Swapping side chains in an antibody against an IS110 family transposase

The starting design is an antibody Fv, modelled with loops from both chains resting on a patch of helix, strand and loop in the IS110 family transposase of Coxiella burnetii.

Target: MDPPLKDGVIMRQHRISIFKKRRRSMKDIKILGVDIAKDVFQLCGIDEWGEVIYTRRVKRAQYVSTVASLKVGCVVMEACGGANHWYRTFMGMGIPTQLISPQHVKPYVKSNKNDRNDAQAIAEAASRASMRF

Starting design: VH: EVQLVQSGAEVKKPGSSVKVSCKASGGSISNSVISWVRQAPGQGLEWMGGIAPIYGITNYAQKFQGRVTITADESTSTAYMELSSLRSEDTAVYYCARHSFNRTDGSGGDASWGQGTLVTVSS VL: NFMLTQPHSVSESPGKTVTISCTRSSGNIGLLDVYWYQQRPGSAPTTVIYRDSERPSGVPDRFSGSIDSSSNSASLTISGLKTEDEADYYCQSVEHGSLRFVFGGGTKLTVL

Folding the sequences together gives this model.
Amino acid sequence: MDPPLKDGVIMRQHRISIFKKRRRSMKDIKILGVDIAKDVFQLCGIDEWGEVIYTRRVKRAQYVSTVASLKVGCVVMEACGGANHWYRTFMGMGIPTQLISPQHVKPYVKSNKNDRNDAQAIAEAASRASMRF
Amino acid sequence: EVQLVQSGAEVKKPGSSVKVSCKASGGSISNSVISWVRQAPGQGLEWMGGIAPIYGITNYAQKFQGRVTITADESTSTAYMELSSLRSEDTAVYYCARHSFNRTDGSGGDASWGQGTLVTVSS
Amino acid sequence: NFMLTQPHSVSESPGKTVTISCTRSSGNIGLLDVYWYQQRPGSAPTTVIYRDSERPSGVPDRFSGSIDSSSNSASLTISGLKTEDEADYYCQSVEHGSLRFVFGGGTKLTVL
């Protein structure tokens, strides 16, 4: 049995805060944004609050196994010629996947040119697109 | 429900090879990882390797690299594990297990186990 | 590479609740699927929990799985213990970035 807290109000606030934090700290990837390239893919996972909780660069050969090993809510890639192959692959595995227009991603791309920032932009754009009506 | 049926027990001499089969019924191995796991008498479960046929992925535990070959025949829904250069310490029950890639709620995302195949290595 | 650490044994009385821990040595356990297997003496393992908390058809709801990200661990909880639950229990997860599997050392559950 845990020792009693000092203050009933503080105890209630503390317990609510701990419960709320533990529920949110499960750290599920809600959206995994993927910047597809010829040989090396950049992955960026964000949680339900939009915070980046996962990043990784993977070679093409390890892309499917990496995604399959992760708990992801949805995989998102830019709609381009190569993306359709991966879309069909993941949907066939039961992994929710979406393609997003490059035009919708463009406003989220940061000034530098590394693939990590592009994967994050894809994840952010997907998060904002799902909120539009 | 997918059921895995393995080939029967074998007695082998040191230095020989064994090939164990694992046939899936009631489902496909295409969207699955088929793992081979062994258990020596009184010991825990030891992962040997696995194959994900649709994606051409085969992985082996470092301990067995060079001695184990894992293959699959999708047309017969059968996976195989071959272990070569057998030693007495390879005496164990060999299991296959199927892990589904399906992530949809309440579907075939679970794992199934074969009944096990006892391989005894003795002179 | 990582390890999954389980207690060697646990025991509890019929009707009570037991929790078996599975601590991951590196990498975030919450990002990778955890499976739990039951193995009775002389039998093949059977799956009691997949994908952290899901039960296969036929597994009673007194079996539950959970993840604690702060301790980087998974737990199998069995409530309403029955003598038939006496078995070895193994957790299993995957190596980050691959489909290479790692098993915990196993926990012997005794129901007294």

Numbering runs sequentially along each chain. Heavy-chain loops sit around target V64, A68 and M93, while light-chain loops reach target Y54, R56 and S69 through K71. All structures and outcomes here are predictions, untested by experiment. Each round alters the parent, meaning the best design so far.

Round 1 swaps light-chain H to L at position 96, where histidine lies against target Y54 and R56 and hydrogen-bonds to the latter. Would binding suffer? Yes, it is predicted to. The variant finds no reliable pose, perhaps because leucine offers the arginine no polar partner. The parent stays.

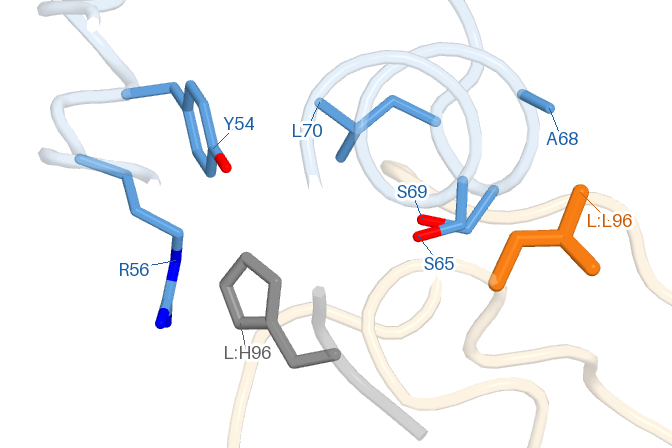
Light-chain H to L at position 96 is overlaid on the parent's pose, with the old side chain gray, the new one orange and target residues, including Y54 and R56, blue. In every panel, a dashed line is a polar contact in that particular model; only those that persist from model to model count as bonds in the text.

Round 2 swaps heavy-chain Y to R at position 55, replacing a ring that rests on target V64, T89 and M93. Can you say whether this raises binding? It doesn't; it lowers predicted binding. No dependable placement emerges, and the swap is dropped. A positive charge probably suits this largely nonpolar patch poorly.

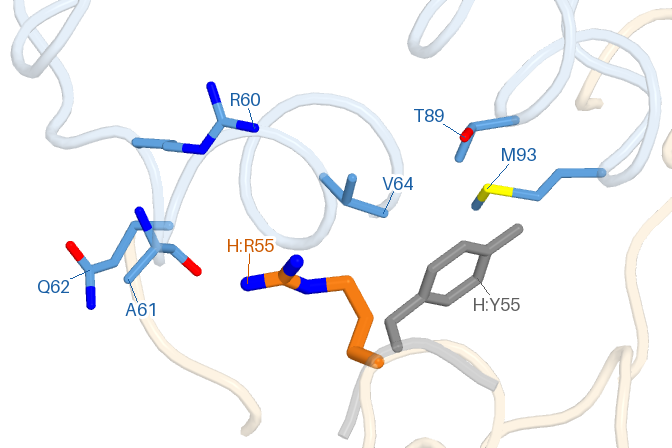
Heavy-chain Y to R at position 55 is overlaid on the parent's pose near target V64, T89 and M93.

Round 3 combines heavy-chain Y to P at position 55 with light-chain N to D at position 28 and S to D at position 53. The tyrosine covers target V64, T89 and M93, the asparagine grazes target K27, and the serine has no lasting contact. Does this variant hold on more tightly? Seemingly yes, by a large predicted margin, and it becomes the parent.

The pose shifts. Heavy-chain P55 meets target V64 and M93, and light-chain D28 forms a salt bridge with target K27, while light-chain D53 stays unengaged. Heavy-chain N31 and I54 also settle against target M93, and heavy-chain R103 gains a backbone hydrogen bond with target G94. Both the charge pair and the new seating may help, but no swap can be credited alone.

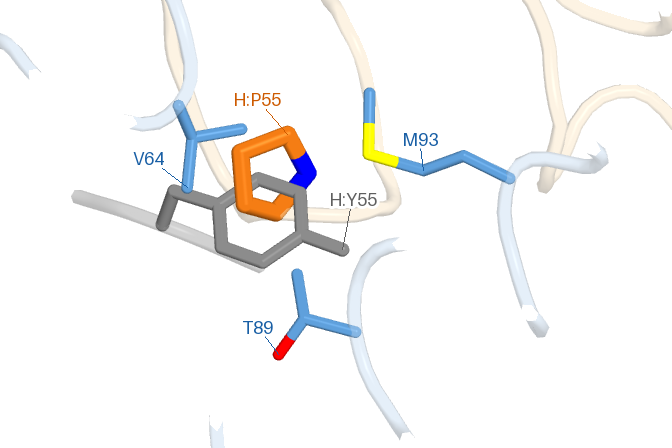
Heavy-chain Y to P at position 55 appears with target V64, T89 and M93.

Round 4 swaps heavy-chain R to F at position 103 and T to R at position 104, plus light-chain D to E at position 53. Of the old residues, only the arginine has steady contacts, hydrogen-bonding to the backbone of target A68, L70 and G94. What would you anticipate? A steep predicted decline, with no convincing pose, so the parent stands. Phenylalanine cannot make arginine's side-chain hydrogen bonds, a plausible cause, though the other swaps may contribute.

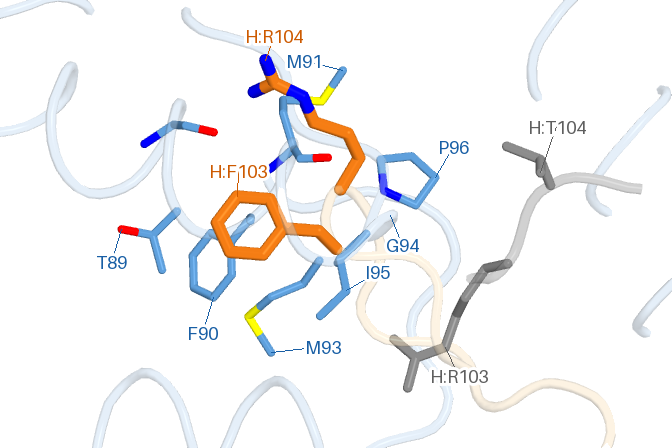
Heavy-chain R to F at position 103 and T to R at position 104 are overlaid on the parent's pose near target M93, G94 and P96.

Round 5 swaps heavy-chain P to W at position 55 and T to Q at position 104, plus light-chain L to Y at position 31. The proline touches target V64 and M93, and the threonine has no regular partner. The leucine nestles against target I29 and Y54, with a backbone hydrogen bond to target K71. Would binding suffer? Yes, severely in the prediction, and all three are dropped. The variant lacks a trustworthy pose; two bulky rings may crowd sites that fit smaller side chains.

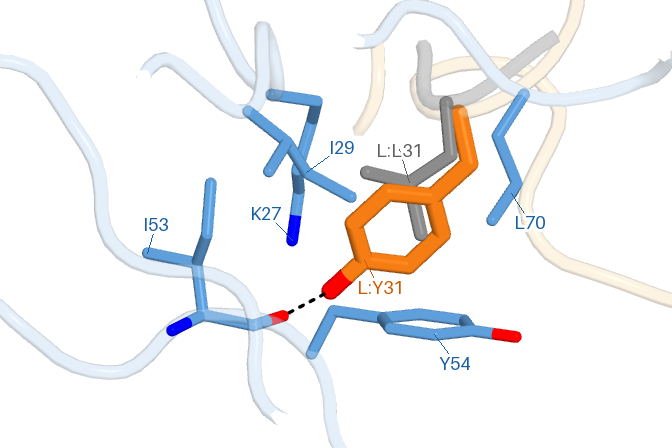
Light-chain L to Y at position 31 appears with target I29, Y54 and L70.

Round 6 swaps heavy-chain F to G at position 101, plus light-chain E to V at position 54 and E to K at position 95. The phenylalanine presses on target A68 and M93, light-chain E54 has no stable contact, and light-chain E95 skims target S69. Do these swaps raise binding? They don't; predicted binding falls, and the parent remains.

Glycine loses the ring's contacts, while valine stays unengaged and lysine still only skims target S69. Light-chain G30 gains a backbone hydrogen bond to target K71. Lost packing is the likeliest cost, although this round does not isolate it.

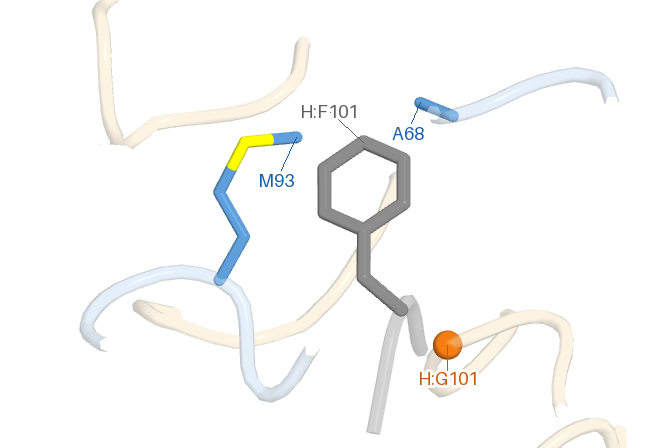
Heavy-chain F to G at position 101 appears with target A68 and M93.

Round 7 swaps heavy-chain R to H at position 103, plus light-chain L to M at position 32 and L to N at position 99. The arginine bonds to the backbone of target A68, L70 and G94, light-chain L32 touches target S69 and L70, and light-chain L99 touches target A68. Does this variant hold on more tightly? Seemingly not; its modelled grip loosens greatly, and it is discarded. With no reliable pose the cause is uncertain, but histidine lacks arginine's reach and asparagine gives up nonpolar surface.

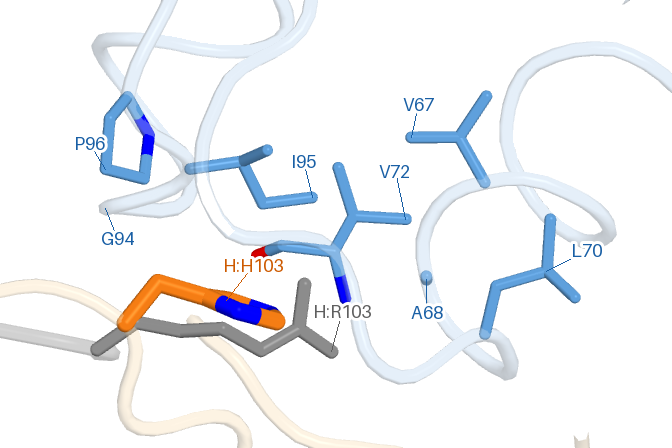
Heavy-chain R to H at position 103 appears with target A68, L70 and G94.

Round 8 swaps only light-chain L to Y at position 32, where leucine leans on target S69 and L70. What outcome would you expect? An improvement in predicted binding, making this the parent.

Tyrosine keeps the contact with target L70. Heavy-chain I57 now reaches target S65, light-chain I67 reaches target S25, and heavy-chain N102 gains a backbone hydrogen bond with target M93, which heavy-chain P55 stops touching. The ring may help by adjusting how the other loops sit.

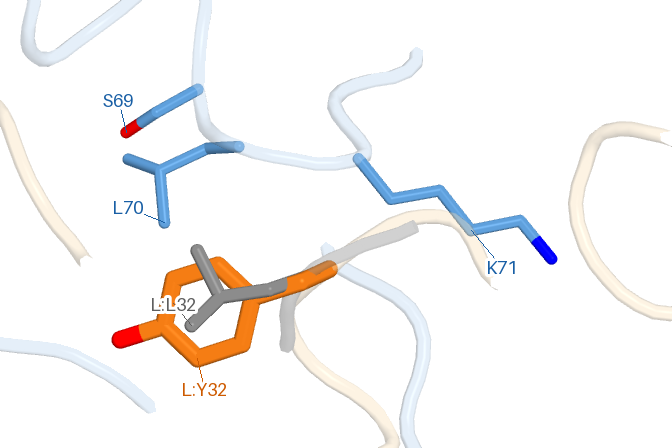
Light-chain L to Y at position 32 appears with target S69, L70 and K71.

Round 9 swaps light-chain L to G at position 31, where leucine now rests on target I29 and shares a backbone hydrogen bond with target K71. Would binding suffer? Yes, the computed loss is large, and leucine stays. The variant has no clear placement. Glycine removes the nonpolar contact and probably loosens the backbone that makes the bond.

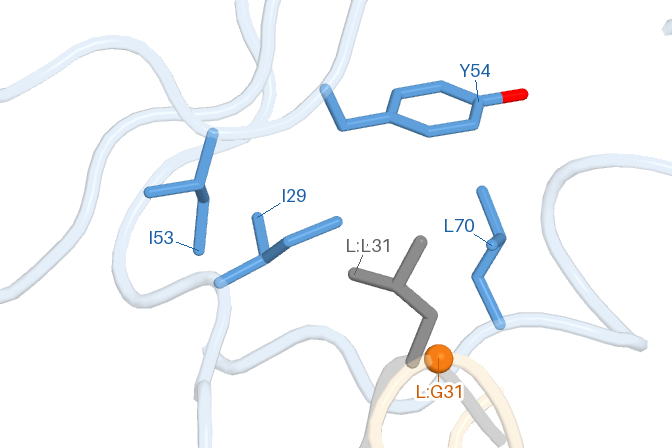
Light-chain L to G at position 31 is overlaid on the parent's pose near target I29 and Y54.

Round 10 swaps heavy-chain P to L at position 55, plus light-chain Y to F at position 32 and D to L at position 33. The old residues touch target V64, L70 and, faintly, K71, respectively. Can you say whether binding rises? It doesn't; predicted binding is about flat, so the parent is kept.

Heavy-chain L55 spans target V64 and M93, light-chain F32 keeps target L70, and light-chain L33 lies along target K71. Heavy-chain N31 and R103 gain hydrogen bonds to the target backbone, but the contacts of heavy-chain I57 and light-chain I67 disappear. Gains and losses may cancel.

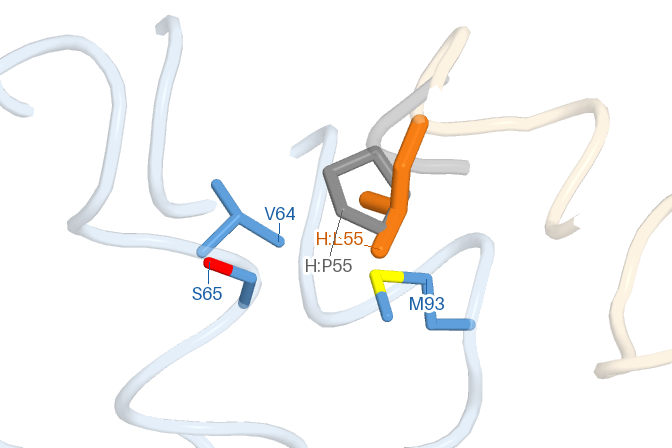
Heavy-chain P to L at position 55 appears with target V64, S65 and M93.

Round 11 swaps light-chain H to E at position 96. Here histidine touches target Y54 and R56 and hydrogen-bonds to the former. Does the variant hold on more tightly? Seemingly yes: predicted binding improves, and it becomes the parent.

Glutamate keeps the packing and hydrogen bond with target Y54, touches target T66 and forms a salt bridge with target R56. Heavy-chain P55 regains target M93, while light-chain I67 leaves target S25. Charge pairing is the likely benefit, consistent with leucine's poor showing here.

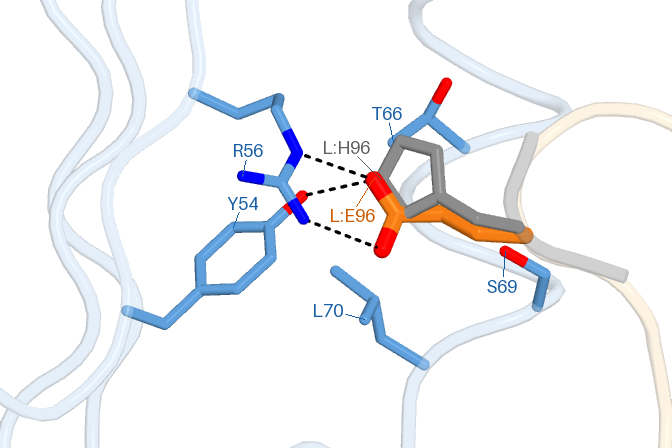
Light-chain H to E at position 96 appears with target Y54, R56 and T66.

Round 12 swaps heavy-chain F to I at position 101, where the ring covers target A68 and M93. What would you anticipate? A sharp predicted decline, so phenylalanine stays. The pose shifts, isoleucine meets target I18 and F19 instead, and heavy-chain I54 and N102 lose their hold on target M93. Since glycine also accompanies a decline, the site seems to need the broad ring, beyond mere hydrophobicity.

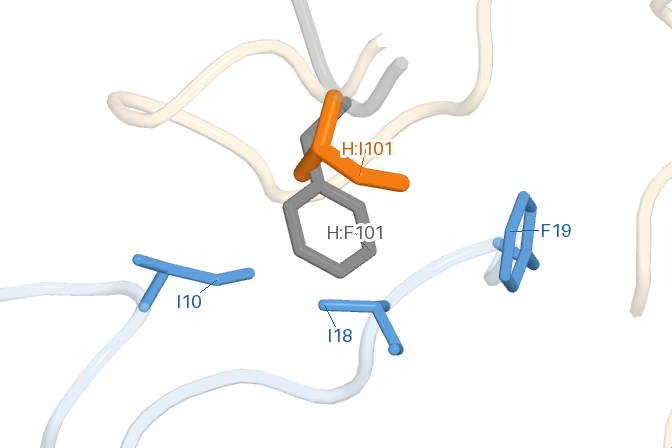
Heavy-chain F to I at position 101 appears with target I10, I18 and F19, with the parent overlaid on the variant's pose.

Round 13 swaps light-chain Y to T at position 32, where tyrosine lies against target L70. Would binding suffer? Yes, according to the prediction, and the parent stands. Threonine only brushes target S69 and K71. Light-chain G30 gains a hydrogen bond to target K71, but heavy-chain P55 and N102 lose contacts. Threonine is probably too short to reach target L70.

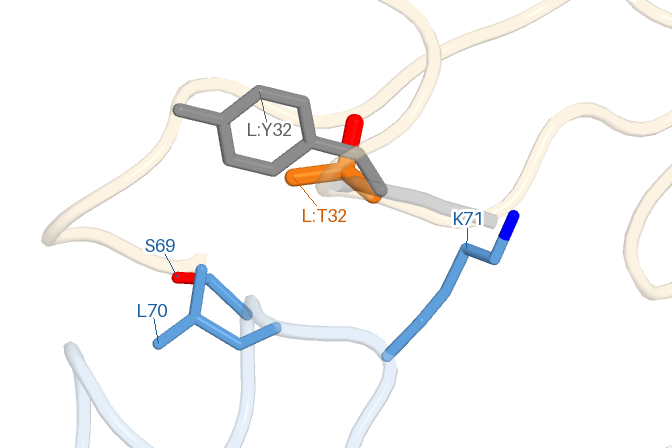
Light-chain Y to T at position 32 appears with target S69, L70 and K71.

Round 14 swaps heavy-chain P to M at position 55, where proline now touches target V64, S65 and M93. Does that raise binding? It doesn't; computed binding is roughly level, and proline stays. Methionine keeps target V64 and S65, heavy-chain N31 gains a hydrogen bond to the backbone of target M93, and heavy-chain N102 leaves target G94. Proline's rigidity therefore seems dispensable.

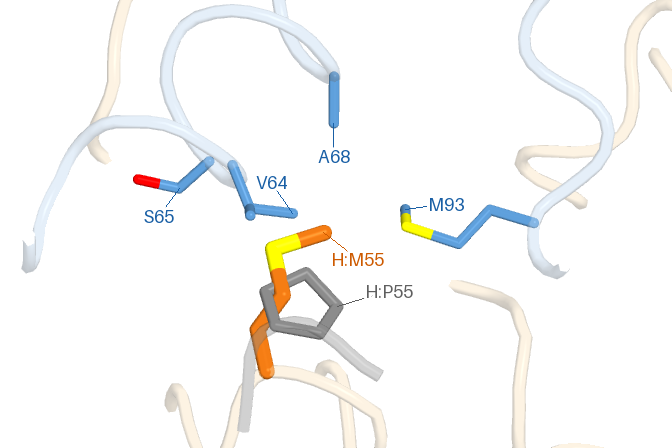
Heavy-chain P to M at position 55 appears with target V64, S65 and M93.

Round 15 makes three light-chain swaps: G to N at position 30, Y to F at position 32 and R to K at position 51. The glycine grazes target K27, D28 and K71, the tyrosine rests on target L70, and the arginine skims target K71. Does this variant hold on more tightly? Seemingly not; its predicted grip stays similar, and the parent is kept.

Asparagine lies against target K27 and makes a backbone hydrogen bond to target K71, phenylalanine keeps target L70, and lysine finds no steady partner. Light-chain D28 loses its salt bridge and light-chain E96 leaves target T66, possibly offsetting the gains.

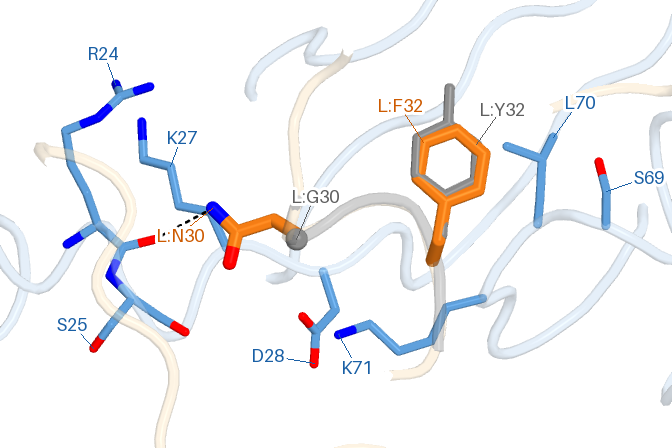
Light-chain G to N at position 30 and Y to F at position 32 appear with target K27, L70 and K71.

The best design overall comes from round 11, with a confidently modelled interface and far better predicted binding than the start. It carries heavy-chain P55 and light-chain D28, Y32, D53 and E96.

Final design: VH: EVQLVQSGAEVKKPGSSVKVSCKASGGSISNSVISWVRQAPGQGLEWMGGIAPIPGITNYAQKFQGRVTITADESTSTAYMELSSLRSEDTAVYYCARHSFNRTDGSGGDASWGQGTLVTVSS VL: NFMLTQPHSVSESPGKTVTISCTRSSGDIGLYDVYWYQQRPGSAPTTVIYRDDERPSGVPDRFSGSIDSSSNSASLTISGLKTEDEADYYCQSVEEGSLRFVFGGGTKLTVL

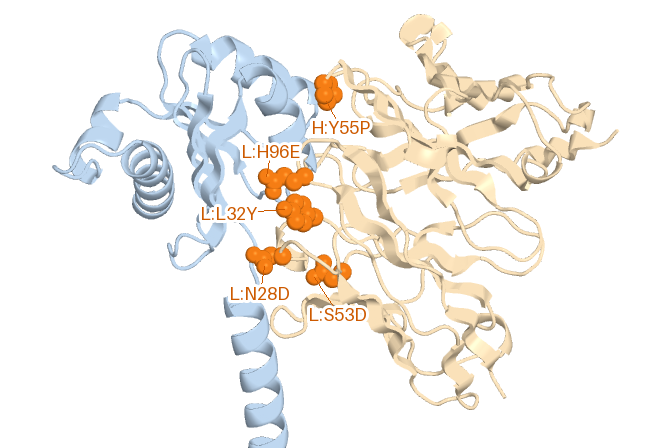
The final complex shows the target in pale blue and the binder in pale orange, with side chains that differ from the start as orange spheres.

Against this target, the predictions favor nonpolar packing flanked by acidic residues. On the heavy chain, that means the F101 ring over target A68 and M93, a modest nonpolar residue such as proline or methionine at position 55, and probably R103 for its bonds to the target backbone, though it is only varied alongside other swaps. On the light chain, they favor L31 against target I29, an aromatic ring at position 32 against target L70, and E96 opposite target R56. Light-chain D28 and D52 pair with target K27 and K71, although neither is tested alone. The predictions disfavor arginine at heavy-chain position 55, losing the ring at heavy-chain position 101, small side chains at light-chain positions 31 and 32, and leucine at light-chain position 96.